Engineer: Burying a greasy patch is awkward when it lies among lysines and glutamates, whose charges need water or a polar partner. That is the problem for a nanobody at this site on a Campylobacter ArsC family transcriptional regulator.

The target is: MKLYGIKNCNSVKKAMIALEKFNFEFLDIKKIDKEILSSWLKQKTFEELINTNGTTAKKLALTKDKLKNLNKEELENLILENPSIIKRPVVEFKNEIFVSKEYEKLL

The starting nanobody is: EVQLVESGGGLVQPGGSLRLSCAASGFTLSRAYQIGWVRRAPGKGEELVARIRIKDGITSYADSVKGRFTISADISKNTAYLQMNSLRVEDTAVYYCARGFVSTESGEVLMAYWGQGTLVTVSS

The predicted pose of the binder on its target:
């Protein structure tokens, strides 16, 4: 099991406790590359991955309508340049990814 | 709310002993997967020195403390312990009791919950 997050994030801390029995590997979501992001996009849309309600999203003026107007390359670069807009945590388990609270399905 | 309170730190001579305590509140130790002790020496990063898996009592230790330190848990008192024997100057650190801890790719130890720490100073 892999848990992607930011340290000291409350949602990530809750996930670390809930998933502690899985002996997961913690990975810094800010350090993901295009290969990792591409693998997630096989299962999730940009809308499912991007938090449009956070502080960074507001600074970038990211709305659902703006996301529809960007192409795939633009959206990938946006995420890789601003990884804090990714919903946290992203949990990878048995080739499936779980975004935000979706990891609760494993409990 | 999960809380951990460390105690038992102090000044000790090389070769001496200390017993650290970790009082847990906001959860029962019997329901935790594991509890660990993490230390932070001056100018250094975090080191996981000991952990205990609660359901079966299996322990593990850092090579730096094997044979000298013993972790235990008393479920009836909701308290974990670290017995530190044969203390050395390099054991000088702030010791934290932790739950939900993991090593990162960079070798850091992340702790979801930890206490204020207790200072252990080993000096002649």
């Amino acid at each position: 099991m892999k848990l992607y997050g930011i340290k000291n994030c409350n949602s990530v801390k809750k996930a670390m406790i809930a998933l502690e029995k899985f002996n997961f590997e913690f990975l810094d979501i800010k350090k993901i590359d295009k290969e990792i992001l591409s693998s997630w996009l096989k299962q999730k849309t940009f809308e499912e991955l991007i938090n449009t309600n956070g502080t960074t999203a507001k600074k970038l003026a990211l709305t659902k309508d703006k996301l529809k107007n960007l192409n795939k390359e633009e959206l990938e670069n946006l995420i890789l340049e601003n990884p804090s807009i990714i919903k946290r945590p992203v949990v990878e388990f048995k080739n499936e990814i779980f975004v935000s609270k979706e990891y609760e399905k494993l409990l | 709310e999960v809380q951990l309170v460390e105690s038992g730190g102090g000044l000790v001579q090389p070769g001496g002993s200390l017993r650290l305590s970790c009082a847990a509140s906001g959860f029962t130790l019997s329901r935790a997967y594991q509890i660990g002790w993490v230390r932070r020496a001056p100018g250094k990063g975090e080191e996981l020195v000991a952990r205990i898996r609660i359901k079966d009592g299996i322990t593990s230790y850092a090579d730096s403390v094997k044979g000298r330190f013993t972790i235990s848990a008393d479920i009836s008192k909701n308290t974990a312990y670290l017995q530190m024997n044969s203390l050395r100057v390099e054991d000088t650190a702030v010791y934290y009791c932790a739950r939900g801890f993991v090593s990162t790719e960079s070798g850091e130890v992340l702790m979801a919950y930890w206490g204020q720490g207790t200072l252990v100073t080993v000096s002649s």

Analyst: Every structure and outcome here is computed, not measured at the bench. Numbering runs sequentially along each chain, with no antibody scheme. All swaps are in the nanobody, and each variant is built on and compared with the running best.

Engineer: What does Ala32Pro/Glu105Ile do?

Analyst: Predicted affinity falls. Proline restricts the CDR1 backbone and isoleucine removes a CDR3 charge, but neither this variant nor the start docks reliably, so contacts cannot explain it.

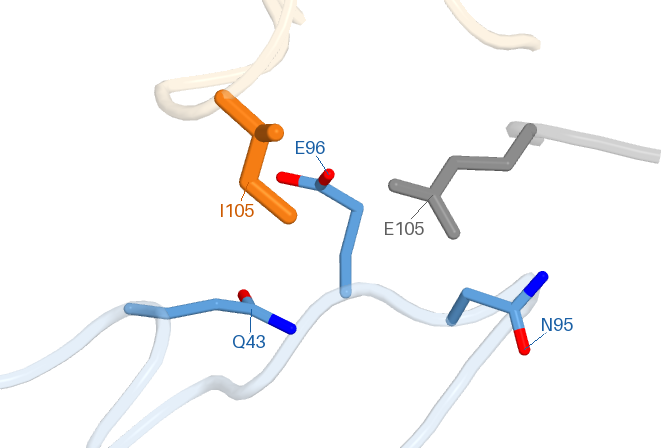
Glu105Ile near target Gln43, Asn95 and Glu96, with the old binder overlaid on the new pose, the old side chain gray, the new orange and target residues blue. Here and below, any dashes link polar atoms that lie close in one sampled model; the text counts only contacts that most of the models share.

Engineer: And Tyr33Asp/Ala112Gly?

Analyst: The pair is predicted to be deleterious. CDR1 trades a ring for an acid and CDR3 loses a methyl group, with placement still uncertain.

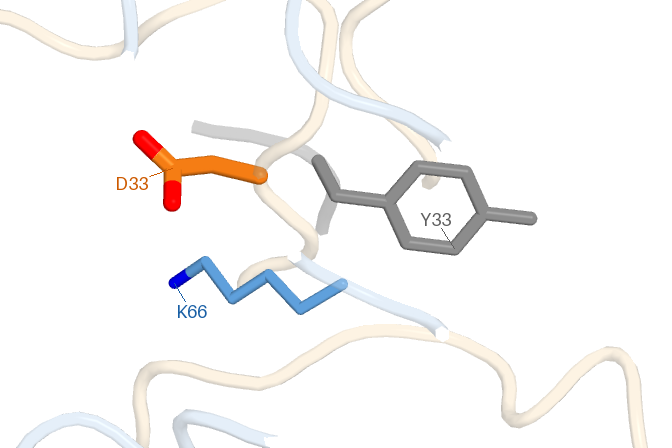
Tyr33Asp near target Lys66, with the old binder overlaid on the new pose.

Engineer: What about Leu110Lys in CDR3?

Analyst: Predicted binding is reduced. A positive charge replaces a hydrophobic side chain, but there is no dependable interface to interpret.

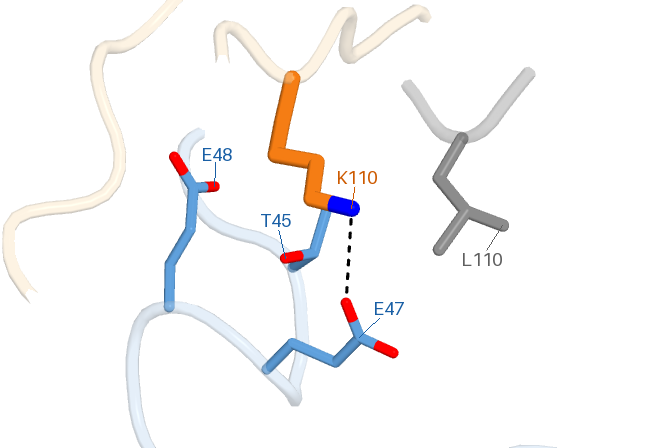
Leu110Lys near target Thr45, Glu47 and Glu48, with the old binder overlaid on the new pose.

Engineer: Val102Phe, in the same loop?

Analyst: Predicted affinity decreases. The bulkier side chain leaves the docking unresolved, so the cause is unclear.

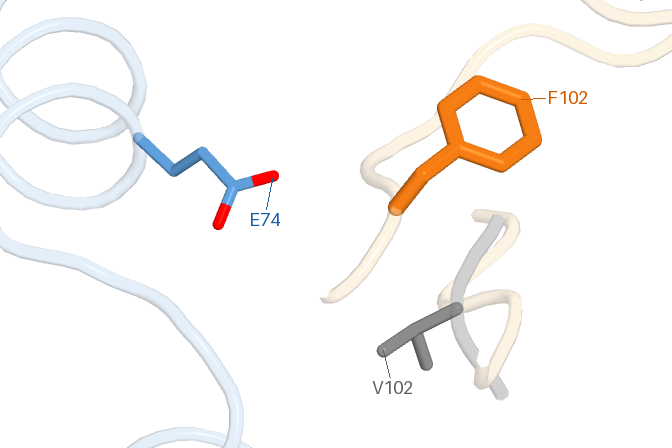
Val102Phe near target Glu74, with the old binder overlaid on the new pose.

Engineer: How does Thr104Ile fare?

Analyst: It is predicted to be neutral. The nanobody now takes a defined position, with this CDR3 isoleucine against target Phe26, yet the start remains the running best.

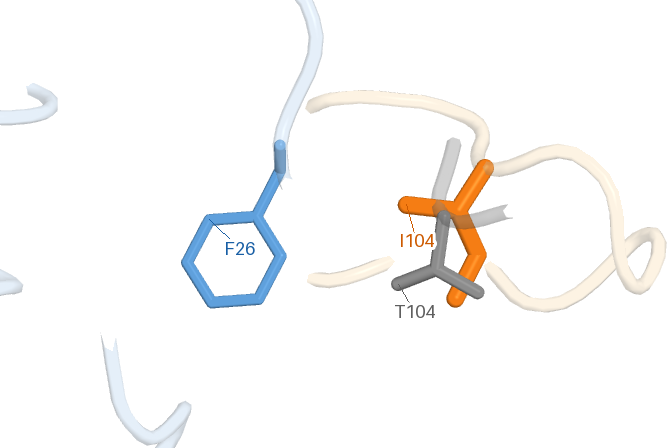
Thr104Ile beside target Phe26.

Engineer: What about Leu110Ile?

Analyst: Predicted affinity rises sharply, making this the running best. Where the start has no settled placement, Ile110 rests against target Lys7, Met16 and Phe26. The two side chains are isomers, so shape probably matters: branching nearer the backbone may suit this loop and patch.

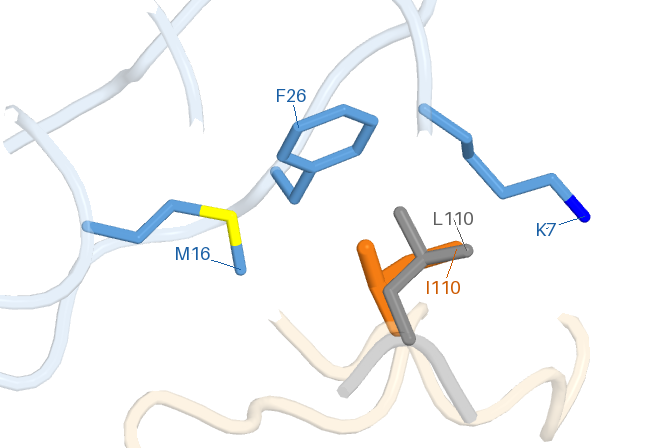
Leu110Ile with target Lys7, Met16 and Phe26.

Engineer: And Glu105Pro/Met111Ala, both in CDR3?

Analyst: Predicted binding is essentially unchanged, so neither is kept. Proline removes an acid close to target Glu25 and makes no lasting contact, while residue 111 only grazes target Met16 either way. Binder Ile110 loses its packing against Met16, which may offset any relief of repulsion.

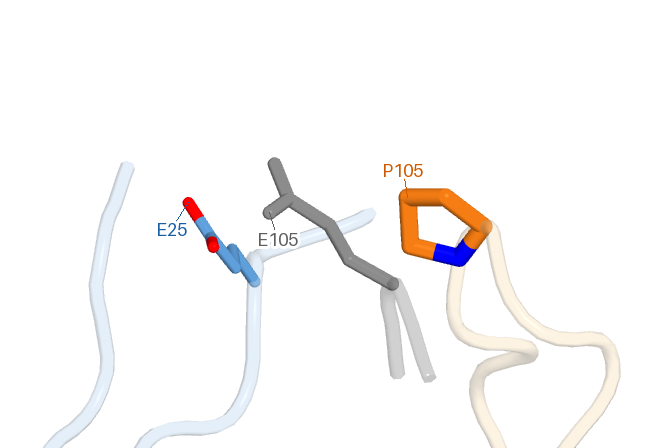
Glu105Pro near target Glu25.

Engineer: What happens with Glu108Ser/Tyr113Phe?

Analyst: Predicted affinity falls. In CDR3, serine gives up Glu108's salt bridge to target Lys7, and phenylalanine keeps Tyr113's contact with target Ile17 but not Lys13. Either loss could be responsible.

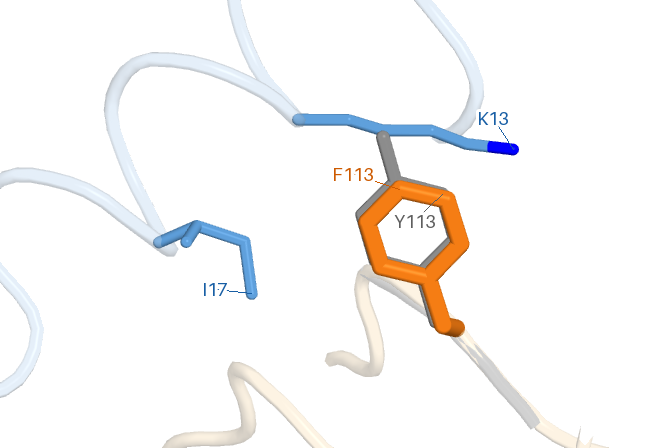
Tyr113Phe with target Lys13 and Ile17.

Engineer: And Arg99Tyr/Ile110Tyr?

Analyst: Predicted binding is improved, and both CDR3 swaps carry forward. Tyr99 still lies against target Ile17 but lacks arginine's salt bridge to Glu20. Tyr110 covers target Lys7 and Phe26, no longer Met16.

Target Glu20 changes partners, losing a hydrogen bond to the binder's Tyr33 backbone while gaining bonds to Gln34, which also packs against it, and the Phe101 backbone. Binder Glu108 loses its salt bridge, and Glu105 no longer sits near target Glu25. Aromatic packing and new hydrogen bonds may outweigh the lost ion pairs, but neither swap can take sole credit.

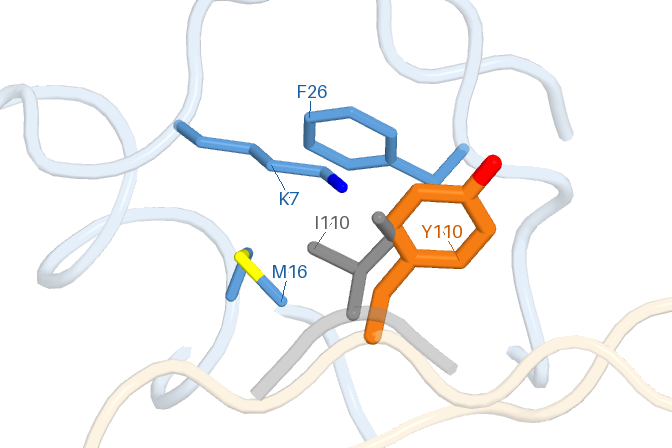
Ile110Tyr with target Lys7, Met16 and Phe26.

Engineer: What does Thr104Ser/Glu105Pro do?

Analyst: It is predicted to be beneficial and becomes the running best. Neither position holds a steady target contact before or after, so contacts do not explain the gain. An effect on loop shape is possible.

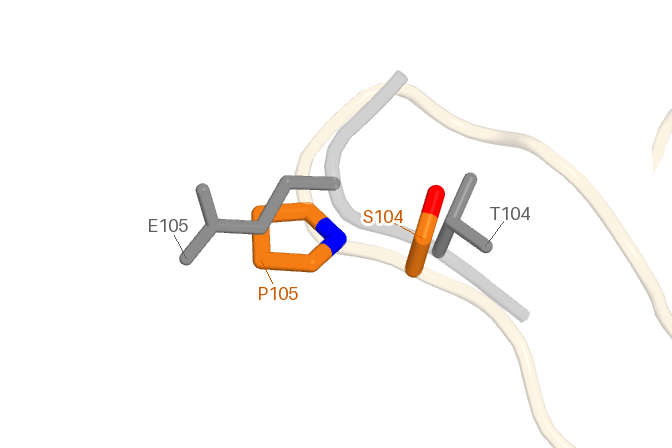
Thr104Ser/Glu105Pro, with no target residue close enough to draw.

Engineer: How about Tyr110Leu?

Analyst: Predicted affinity decreases steeply. Packing against target Lys7 and Phe26 disappears, leucine finds no stable partner, and the nanobody shifts. This suggests that the ring helps anchor CDR3.

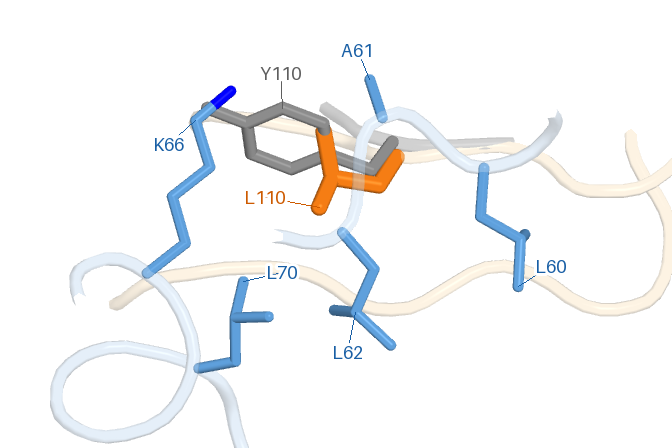
Tyr110Leu near target Leu60, Leu62 and Lys66, with the old binder overlaid on the new pose.

Engineer: And Tyr110Leu/Met111Ile?

Analyst: Predicted binding is greatly reduced again. Here leucine does reach target Lys7, Met16 and Phe26, and residue 111 still just brushes Met16. The contacts alone do not explain the drop, though leucine may fit that surface less well than a broad ring.

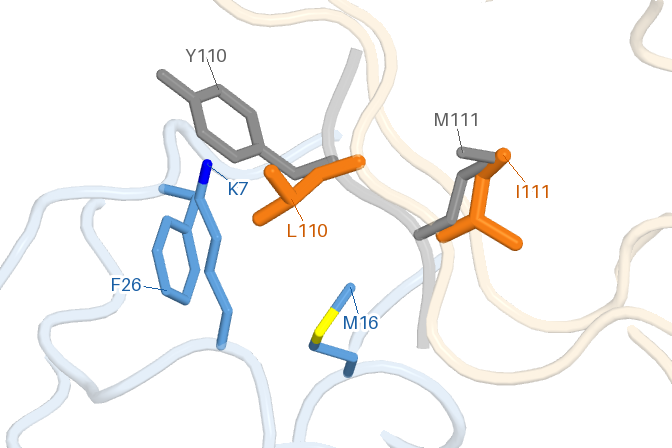
Tyr110Leu/Met111Ile with target Lys7, Met16 and Phe26.

Engineer: What about Gly100Ser/Tyr110Asn?

Analyst: It is predicted to be strongly deleterious, with no reliable docking left. In the running best, CDR3's Gly100 skims target Met16, Ile17 and Glu20. Adding a side chain there could hurt, as could replacing the ring on target Lys7 and Phe26 with a small amide.

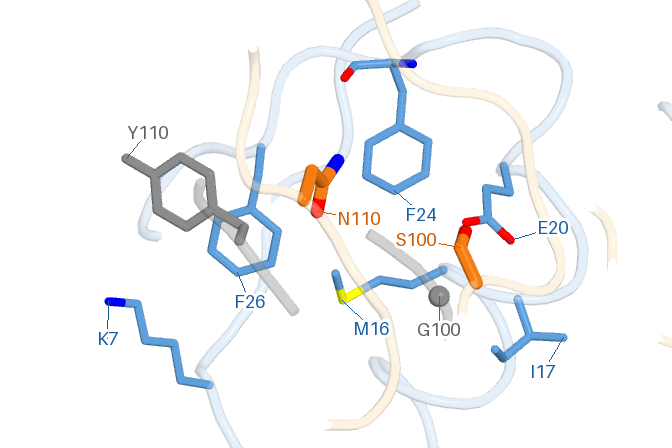
Gly100Ser/Tyr110Asn overlaid on the earlier pose, with target Lys7, Met16, Ile17, Glu20, Phe24 and Phe26.

Engineer: And Gly100Ser alone?

Analyst: Predicted affinity falls sharply, and this swap suffices to unsettle the docking. Despite its faint contacts, glycine may let the loop approach the target helix or adopt a backbone shape that serine disfavors.

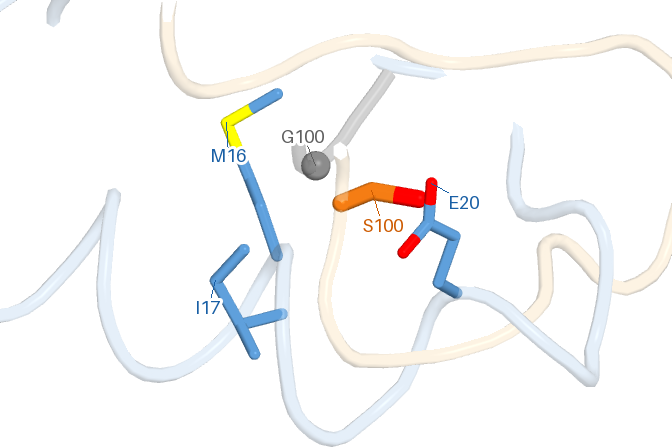
Gly100Ser overlaid on the earlier pose, with target Met16, Ile17 and Glu20.

Engineer: What does Gln34Ile do in CDR1?

Analyst: Predicted binding is much reduced, and placement becomes uncertain. Glutamine lies against target Glu20 and hydrogen-bonds to it. Isoleucine's side chain cannot supply that bond, which probably leaves the acid poorly satisfied.

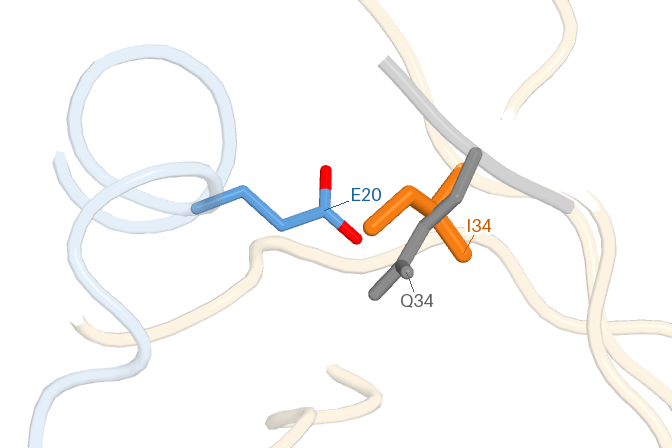
Gln34Ile overlaid on the earlier pose, with target Glu20.

Engineer: How does Phe101His/Met111Leu fare?

Analyst: Predicted affinity decreases greatly, leaving no trustworthy pose. Phe101 bonds to target Glu20 through its backbone, which histidine shares, and Met111 hardly meets target Met16, so the contacts give no clear cause. Either side chain might support CDR3's shape.

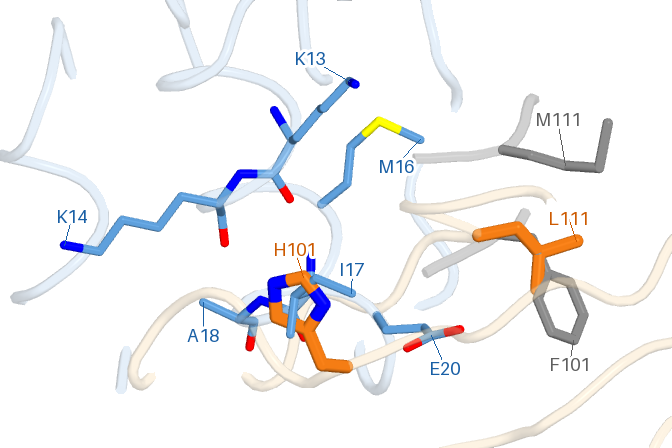
Phe101His/Met111Leu overlaid on the earlier pose, with target Lys13, Met16, Ile17 and Glu20.

Engineer: And Arg31Ser/Gln34Ser?

Analyst: This CDR1 pair is predicted to be deleterious. Residue 31 has no persistent contact in either form. Ser34 keeps the hydrogen bond to target Glu20 but loses glutamine's packing, a possible cause that the pair does not isolate. Binder Arg51 gains a salt bridge to Glu20, and Val102 and Pro105 meet target Phe26 and Glu25 respectively, so new contacts need not mean better predicted binding.

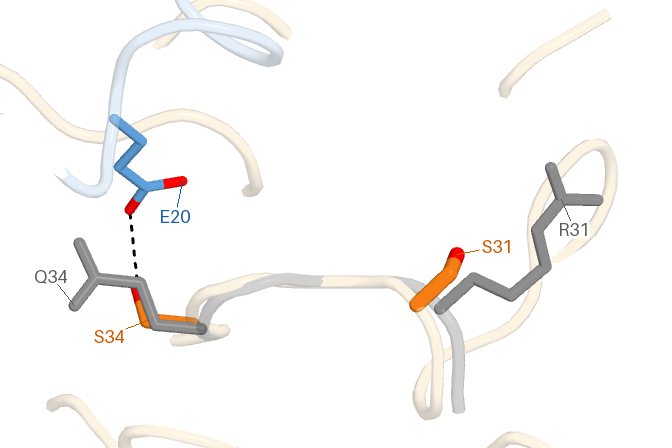
Arg31Ser/Gln34Ser with target Glu20.

Engineer: Which design is best overall?

Analyst: The one carrying Arg99Tyr/Thr104Ser/Glu105Pro/Leu110Tyr relative to the start. Its predicted affinity is far higher, and its interface is modelled with confidence.

Its sequence is: EVQLVESGGGLVQPGGSLRLSCAASGFTLSRAYQIGWVRRAPGKGEELVARIRIKDGITSYADSVKGRFTISADISKNTAYLQMNSLRVEDTAVYYCAYGFVSSPSGEVYMAYWGQGTLVTVSS

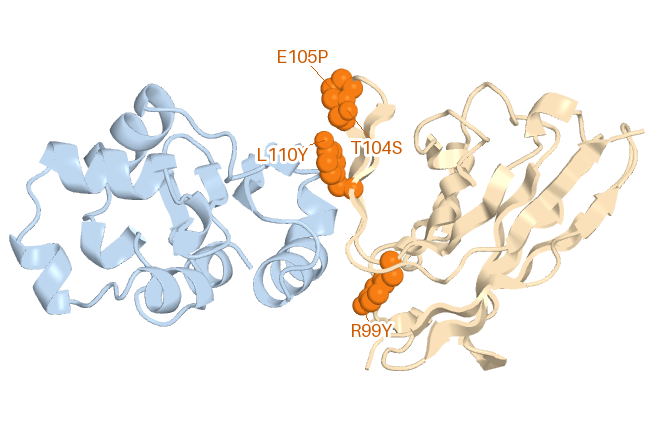
The whole final complex, with the target pale blue, the binder pale orange and side chains that differ from the start as orange spheres.

Engineer: So what does this target want from a binder?

Analyst: The predictions favor CDR3 tyrosines laid across hydrophobic residues and lysines: Tyr110 on target Lys7 and Phe26, Tyr99 on Ile17, and Tyr113 on Lys13 and Ile17. Of these, only Tyr110 is supported by a single swap. They also favor neutral hydrogen-bond partners for target Glu20, supplied by binder Gln34 and the Phe101 backbone, with glycine at 100.

Around that core, binder Tyr33 meets target Glu20 and Lys21, Val102 meets Asn23 and Phe24, and the small Ala112 meets Lys13 and Met16. Binder Ser104 and Pro105 are favored together without steady contact.

On this interface, the predictions argue against leucine at 110, serine at 100 and isoleucine at 34, and against the pairs Phe101His/Met111Leu and Arg31Ser/Gln34Ser.